Researcher: The starting point is a 63-residue minibinder aimed at RNA 2',3'-cyclic phosphodiesterase from Actinomycetes, an enzyme that acts on cyclic phosphate ends of RNA.
Target sequence, possibly one domain of the protein: MRLFVAVVPPDEVLDELAEHIEPRREAGPEIRWTDRHQWHVTLAFLGVVPERRLDDLTEALADSAARRDHLVLRLAGAGTFPNPYAARVLWAGVEQLRGDLGKVASGIRAASNRAGATPDGTRFHPHVTLGRFHRPTEATRWIRTFDVLEGRAWTVTRLQLVESHLGEGRERRPRYETLAEIDLGARR
Starting binder: MDEERKELIERIYEALEEARREFRRDNGEPSPEEIFEIQAIVEKRFGDEDLVFEVFLEMYQNF

The two are predicted to dock like this:
Amino acid sequence: MRLFVAVVPPDEVLDELAEHIEPRREAGPEIRWTDRHQWHVTLAFLGVVPERRLDDLTEALADSAARRDHLVLRLAGAGTFPNPYAARVLWAGVEQLRGDLGKVASGIRAASNRAGATPDGTRFHPHVTLGRFHRPTEATRWIRTFDVLEGRAWTVTRLQLVESHLGEGRERRPRYETLAEIDLGARR
Amino acid sequence: MDEERKELIERIYEALEEARREFRRDNGEPSPEEIFEIQAIVEKRFGDEDLVFEVFLEMYQNF
Repeated sequence: MRLFVAVVPPDEVLDELAEHIEPRREAGPEIRWTDRHQWHVTLAFLGVVPERRLDDLTEALADSAARRDHLVLRLAGAGTFPNPYAARVLWAGVEQLRGDLGKVASGIRAASNRAGATPDGTRFHPHVTLGRFHRPTEATRWIRTFDVLEGRAWTVTRLQLVESHLGEGRERRPRYETLAEIDLGARR
Repeated sequence: MDEERKELIERIYEALEEARREFRRDNGEPSPEEIFEIQAIVEKRFGDEDLVFEVFLEMYQNF
């Protein structure tokens, strides 16, 4: 099973983001825009996890999250990976208004590793992927377009354990299936 | 055909994981730029840049 742990913004935040993205879908033919149901903030990518580990993994994630406070986040600004001059990914930034998202992510990654689901070791850079470039692209105009993003705040009370089904979605995009909701702060 | 595509996806996954492990062994944790360099090498190996890129982005949900 290909798994990751994420924060999925609530519908009102996703609706607001969609109002910024929809007018630009046709103006950016170089961008393969992500679908609304794919918008998320990844905390840990776990890769291929054997199904037999799922129960132990879910329990470990719940224990880690239970000790963390609720977060208050908003979407703010834009950027690219790996850089703006040869960009492959366009993203919306995540601003922390309350709590420590990096500490939550570190705890989730450590819990996953102890449960035998070794997380990806790349540095944590919280974001929501808006679209992807098929070729390295000069994208500073897109950064300017979305740099004025200033989303409404929301309270994060739970995380999602998500299975990714590569090539099974619309236009061969990944299909995401939430396997578990993981509560923050149950032991605070 | 669907089975051939699934097998190709798995081979790309394995190639990306292997390339990343080799990088870590020799250099430590990669920067975002270095991860995209690793991905570009695997793209050349498989010749299907779009599929390799999709598998890469799925593996590295930080992007």
How does this design sit on the target?

Modeller: Everything here, structures and outcomes alike, is computed; nothing is measured. In the model, three helices and a C-terminal tail cover a target surface rich in arginine, with greasy patches between the charges. On helix 1, binder R20 pairs with target D120. On helix 2, binder F36 lies against target F81, P82 and R88, while binder E43 forms a salt bridge with R88. On helix 3, binder F53 and L57 rest on target R132, and binder E54 pairs with target R32. In the tail, binder Q61 covers target F4 and F45, and binder F63 reaches F81. This design is the first reference.

Researcher: Start with helix 3. What would you expect if F53L were applied to the binder and then tested against the target?

Modeller: Expect roughly unchanged binding, by prediction, so the reference stays. Binder F53 touches target R88 and R132; L53 keeps only R88. Nearby, binder L57 picks up target V89, while E58 loses P174. Leucine is smaller but still greasy, which may be why little changes overall.

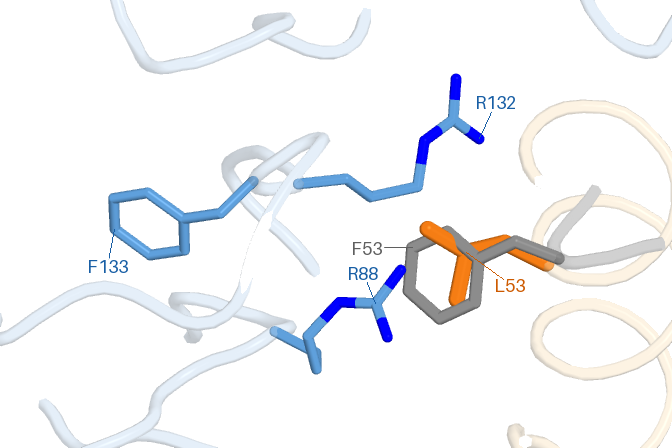
Close-up of F53L, with the old side chain in gray, the new one in orange and target residues R88, R132 and F133 in blue. In every panel, a dashed line is a polar contact in that particular model; the text counts only contacts that most of the models share.

Researcher: Next, one change on each helix: R20Y + F36L + L57T. Would the binder's hold on the target get stronger?

Modeller: No, it is predicted to weaken, and the reference stays. The changes remove binder R20's salt bridge with target D120, F36's aromatic contact with F81, P82 and R88, and L57's contact with R132. The variant has no reliable modelled position, so its new contacts can't be read. Losing a charge pair and greasy bulk together plausibly hurts, but the round can't divide the blame.

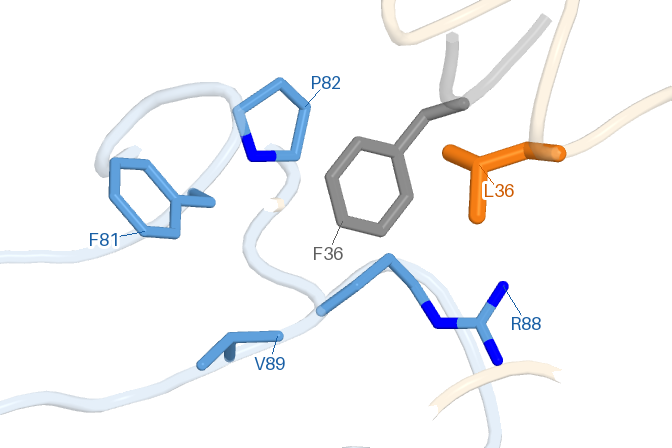
Close-up of F36L from this round, with target residues F81, P82, R88 and V89.

Researcher: Is binding gained or reduced with E33V + F36N + F53M, two changes on helix 2 and one on helix 3?

Modeller: Reduced, according to the prediction; the reference is unchanged. Binder E33 only grazes target P82, whereas F36 and F53 both make real contacts, F53 with R88 and R132. Again the variant's placement is too uncertain to interpret. A polar asparagine is probably a poor stand-in for F36 beside target F81 and P82, though the three changes arrive together.

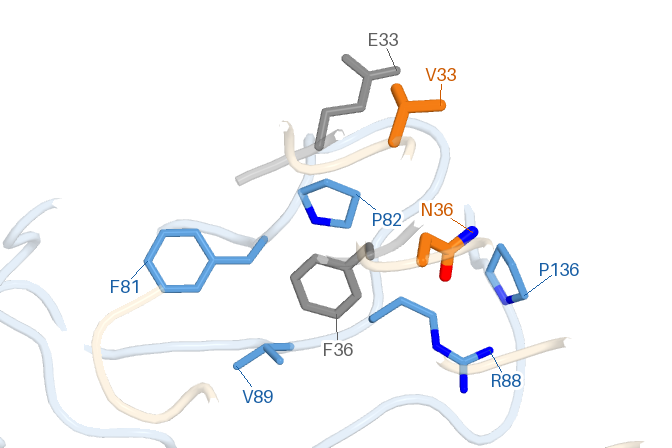
Close-up of F36N and E33V, with target residues F81, P82, R88, V89 and P136.

Researcher: Weaker or stronger: the binder with D50E, at the start of helix 3?

Modeller: Stronger, the model predicts, and D50E joins the reference. The contacts don't explain it well. Binder D50 hydrogen-bonds target H134, yet the longer E50 is only marginally in touch with it. Elsewhere, binder Q61 gains a hydrogen bond to target S164 and E58 loses its contact with P174. The charge is kept; the source of the gain stays open.

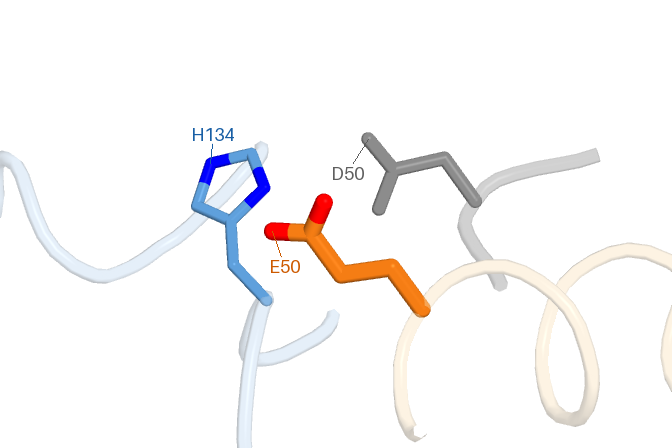
Close-up of D50E, with target residue H134.

Researcher: With E50 in place, what would you expect from E29R + E33K + F63R, which put three positive charges at the edges of the binder?

Modeller: Expect much weaker binding, by prediction, so the reference holds. Binder E29 touches target G121, and its backbone bonds to R123; E33 rests on P82; F63 covers F81 and H127. The variant can't be placed with confidence. Adding positive charge to a surface that already holds target R88, R123 and R132 likely causes repulsion, but no single change can be singled out.

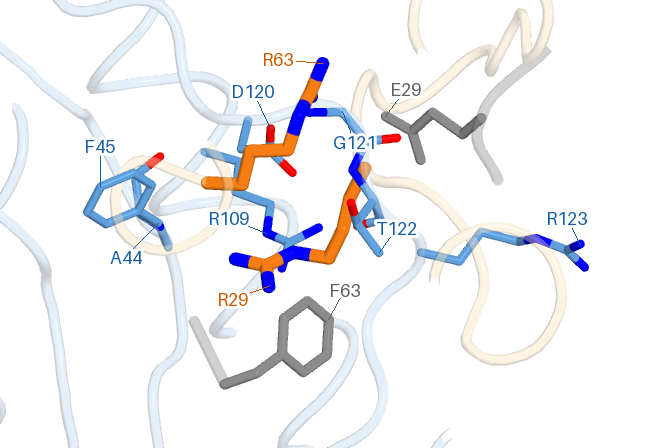
Close-up of F63R and E29R, the variant laid onto the earlier design's pose, with target residues A44, F45, R109, D120, G121, T122 and R123.

Researcher: If the binder carried E58D alone, near the end of helix 3, would its binding to the target get stronger?

Modeller: No, it is predicted to weaken instead, and E58 stays in the reference. The backbone of binder E58 bonds to target R2; D58 loses that and rests on L166. The charge is the same and the side chain one carbon shorter, so the lost R2 contact is the likelier cause.

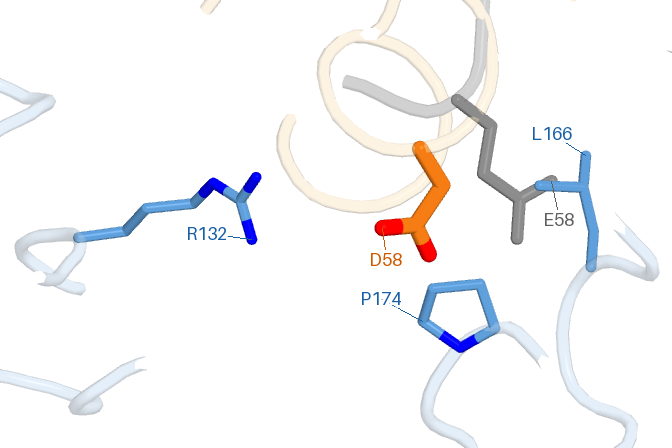
Close-up of E58D, the old binder laid onto the new pose, with target residues R132, L166 and P174.

Researcher: Is binding gained or reduced with E29L + P30D + F36D, in the loop before helix 2 and on that helix?

Modeller: Reduced, and by a wide margin in the predictions; the reference stays. In it, binder E29 and P30 both use their backbones to bond target R123, and F36 covers F81, P82, R88 and V89. No dependable pose exists for the variant. Setting a charged aspartate against the greasy part of that patch is a probable cost, although the loop changes may contribute.

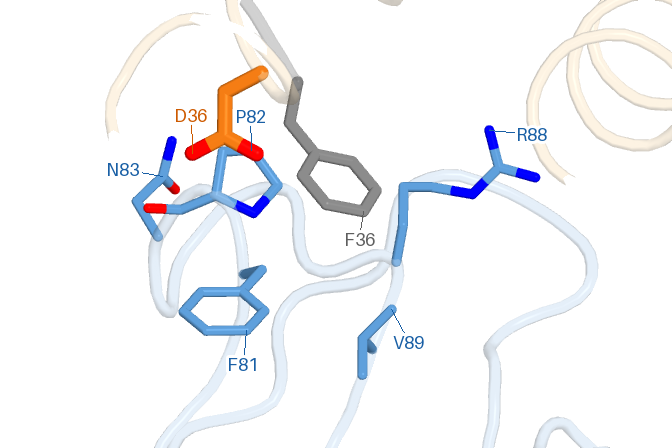
Close-up of F36D, the variant laid onto the earlier design's pose, with target residues F81, P82, N83, R88 and V89.

Researcher: Weaker or stronger: the binder with Y60K, in the tail?

Modeller: Weaker, by prediction, so Y60 remains in the reference. Binder Y60 lies against target D120, and K60 replaces that with a salt bridge to the same residue. But binder E58 loses its backbone bond to target R2, and F63 loses its own to T129. The new charge pair apparently doesn't repay those losses.

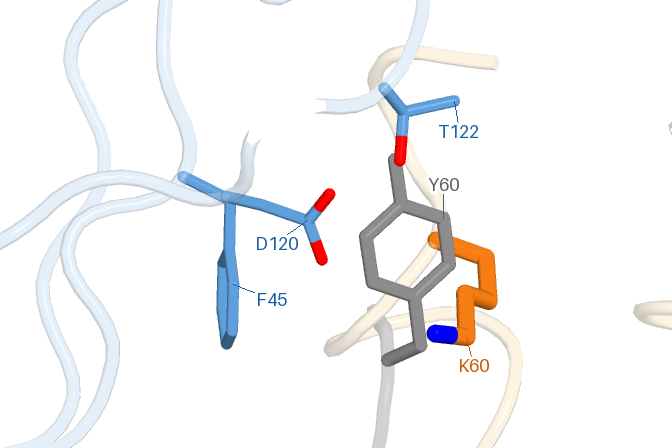
Close-up of Y60K, with target residues F45, D120 and T122.

Researcher: What would you expect if P32E + L57Q + Q61E were applied, on helix 2, helix 3 and the tail?

Modeller: Expect far weaker binding, on the computed ranking; the reference is kept. Binder P32 touches target F81, T122 and H125, L57 touches R132, and Q61 covers F45 while bonding S164. The new contacts are unknown, since the model doesn't settle on a pose. All three changes add polarity or charge where the binder makes greasy contacts, a plausible shared cause.

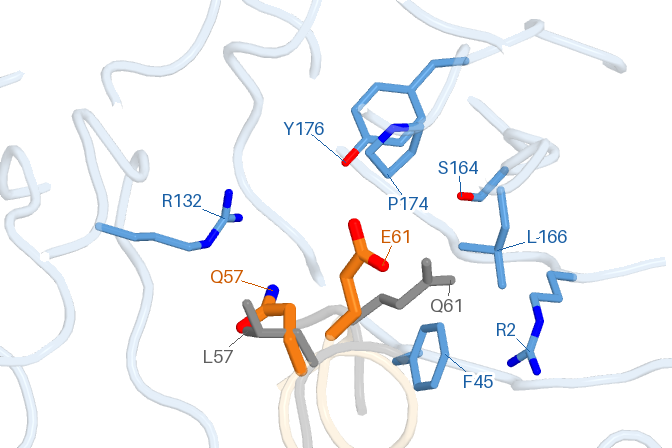
Close-up of Q61E and L57Q, the variant laid onto the earlier design's pose, with target residues R2, F45, R132, S164, L166, P174 and Y176.

Researcher: E58D returns in company: P30L + E58D + Q61P. Would binding get stronger?

Modeller: Yes, it is predicted to get stronger, and all three changes enter the reference. Binder L30 keeps the backbone bond to target R123, adds one to G121 and covers T122. P61 gives up Q61's bond to S164 but covers F4 as well as F45, with backbone bonds to H40 and T42. D58 now touches P174. Because E58D alone is predicted to weaken binding, the gain probably depends on its partners; L30 and P61 both add greasy contact, but their shares can't be separated.

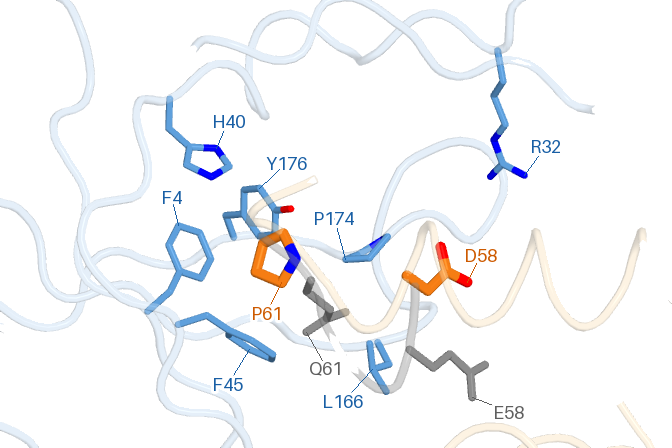
Close-up of Q61P and E58D, with target residues F4, R32, H40, F45, L166, P174 and Y176.

Researcher: From that new reference, is binding gained or reduced with E29W + Y60I + P61S?

Modeller: Reduced, heavily, in the predictions; the reference stands. There, binder E29 touches target R123, Y60 lies on F45, and P61 holds F4 and F45. The variant's own pose is unreliable. The round removes a negative charge beside an arginine, an aromatic ring and the tail proline all at once. Any of these could matter, and nothing here isolates one.

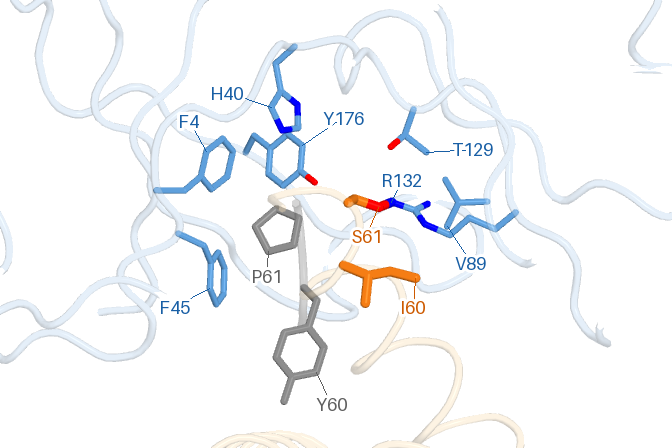
Close-up of P61S and Y60I, with target residues F4, H40, F45, V89, T129, R132 and Y176.

Researcher: Weaker or stronger: the binder with Y13R + R24L + L57G, two changes on helix 1 and one on helix 3?

Modeller: Stronger, by prediction, and the trio becomes part of the reference. Binder Y13's hydrogen bond to target R2 gives way to R13 resting on L166. L24 keeps R24's contact with G121 but not D120. G57 nearly loses touch with R132, while neighbouring binder F53 gains R32 and a backbone bond to R132. The small glycine may leave F53 more room, but the credit belongs to the three together.

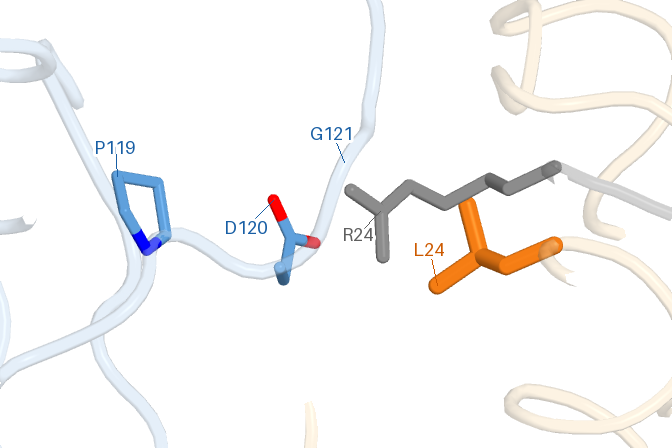
Close-up of R24L, with target residues P119, D120 and G121.

Researcher: What would you expect from E43G + M59K + F63M, spread over helix 2, helix 3 and the tail?

Modeller: Expect much weaker binding, the predictions say; the reference doesn't move. Binder E43's salt bridge with target R88 disappears. K59 keeps M59's backbone bond to R2 but brings a like charge close to it. M63 still covers F81 but drops T122. Binder D58 gains a salt bridge with target R32, which evidently doesn't compensate. The worsened charge balance is a likely cause, with F63M's share unknown.

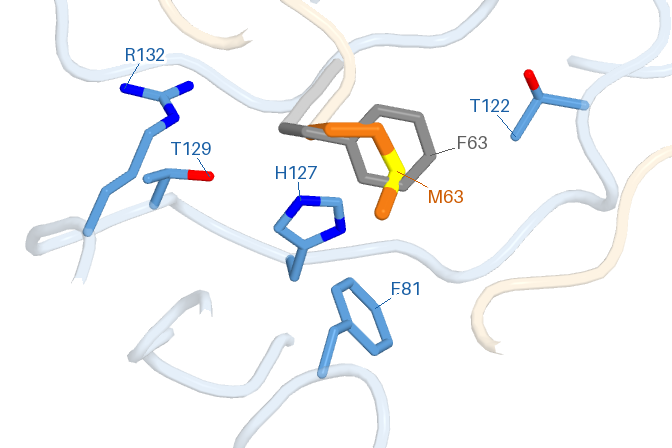
Close-up of F63M, with target residues F81, T122, H127, T129 and R132.

Researcher: If the binder carried I35M, on helix 2, would its binding get stronger?

Modeller: Yes, it is predicted to get stronger, and M35 joins the reference. Binder I35 has no lasting contact with the target, whereas M35 rests on T122. Methionine's longer, flexible side chain probably helps it reach.

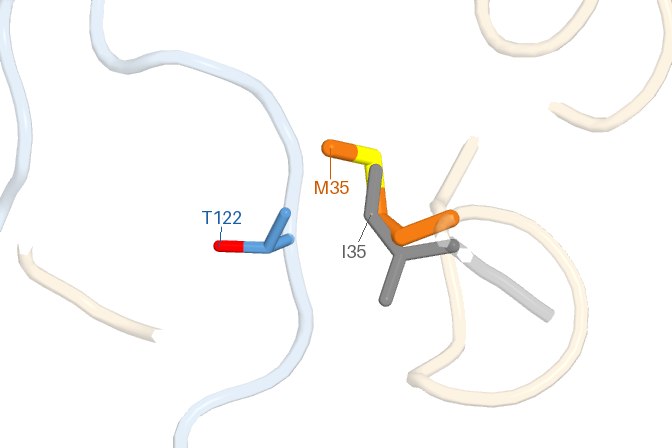
Close-up of I35M, with target residue T122.

Researcher: Is binding gained or reduced with L30T, in the loop before helix 2?

Modeller: Reduced, by prediction, so L30 stays in the reference. Binder T30 keeps the backbone bonds to target G121 and R123 and swaps greasy contact with T122 for a hydrogen bond. Around it, binder M35 and N62 both lose T122, and F63 trades F81 for V89. Leucine's greasy bulk seems worth more here than the extra polar bond.

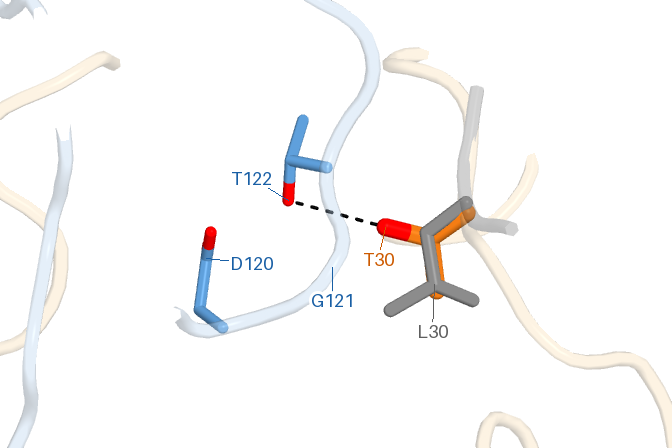
Close-up of L30T, with target residues D120, G121 and T122.

Researcher: Weaker or stronger: the binder with R20E, on helix 1?

Modeller: Weaker, the model predicts, and the reference keeps R20. The side chain of binder R20 bonds to the backbone of target D120 and lies against that residue; E20 puts a like charge there instead. Binder E17 gains a salt bridge with target R2 and Q39 a bond to R88, but N62 loses D120. Repulsion at D120 is the simplest explanation.

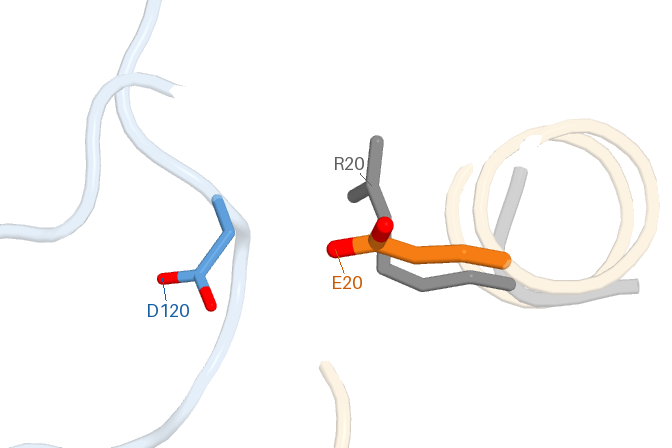
Close-up of R20E, with target residue D120.

Researcher: Back to the tail. What would you expect if Y60T were applied?

Modeller: Expect weaker binding, likely, on the predictions; Y60 stays in the reference. Binder Y60 lies on target F45, and T60 holds nothing steadily. Binder N62 also loses its bonds to target D120 and T122. Threonine is probably too small to replace the aromatic ring.

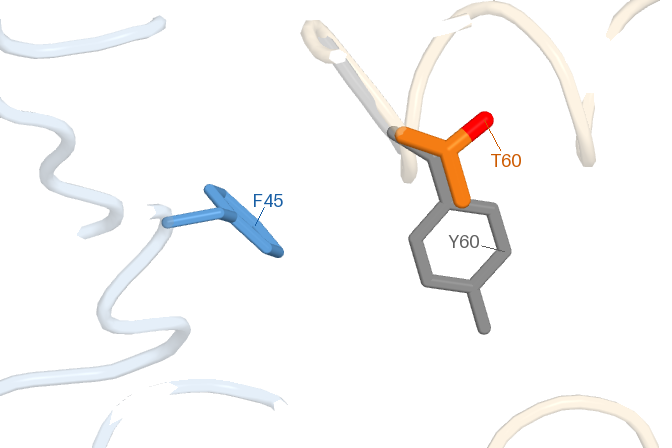
Close-up of Y60T, with target residue F45.

Researcher: And L8R, on helix 1: does the binder's hold on the target get stronger?

Modeller: No, predicted binding stays about the same, and the reference is unchanged. Neither binder L8 nor R8 makes a steady contact with the target, which fits the flat result. Binder M59 gains a touch on target R2, with no clear benefit.

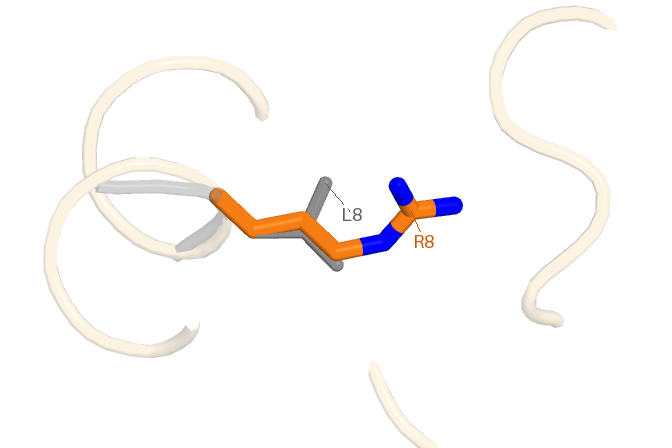
Close-up of L8R, where no target residue is close enough to be drawn.

Researcher: So which design stands as the overall best?

Modeller: The reference set by I35M. It carries Y13R + R24L + P30L + I35M + D50E + L57G + E58D + Q61P and is predicted to bind far better than the starting design. Its modelled interface is confident, though whether it binds in reality is unknown.
Final binder: MDEERKELIERIREALEEARREFLRDNGELSPEEMFEIQAIVEKRFGDEELVFEVFGDMYPNF

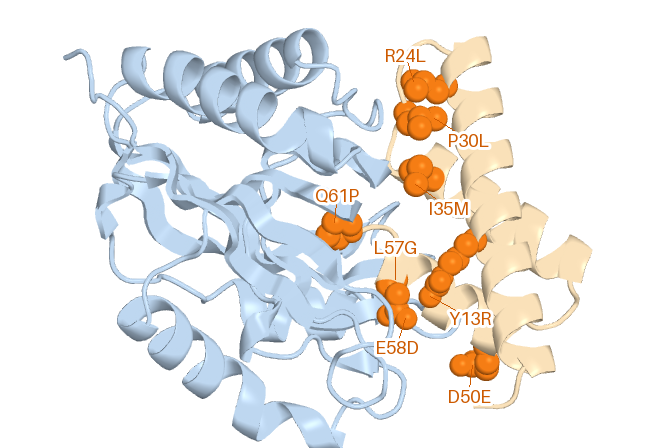
The whole final complex, with the target in pale blue, the binder in pale orange and the side chains that differ from the start as orange spheres.

Researcher: What does this target want from a binder?

Modeller: The predictions favor greasy side chains over its greasy patches and charges that oppose its own. Position 36 wants a large aromatic against target F81, P82 and V89: leucine, asparagine and aspartate all appear in weakened variants, though always with other changes. Position 60 wants tyrosine; lysine and threonine each weaken predicted binding alone. Position 30 favors leucine over threonine, and M35 adds contact at target T122. In the tail, P61 suits target F4 and F45, while F63 is best left alone, with the caution that both were only tested in groups.

For charge, keep arginine at position 20 beside target D120, since glutamate there is unfavorable by itself. Keep E43 facing target R88, and probably E29 near R123. Avoid adding positive charge near the target's arginines without checking what it faces: R13 sits in an improved design, resting on L166.

Some positions depend on context. E58D weakens the prediction alone yet belongs to a stronger trio, and F53 tolerates leucine in the starting design. A new polar bond is no guarantee either: Y60K and L30T each gain one and still fall behind.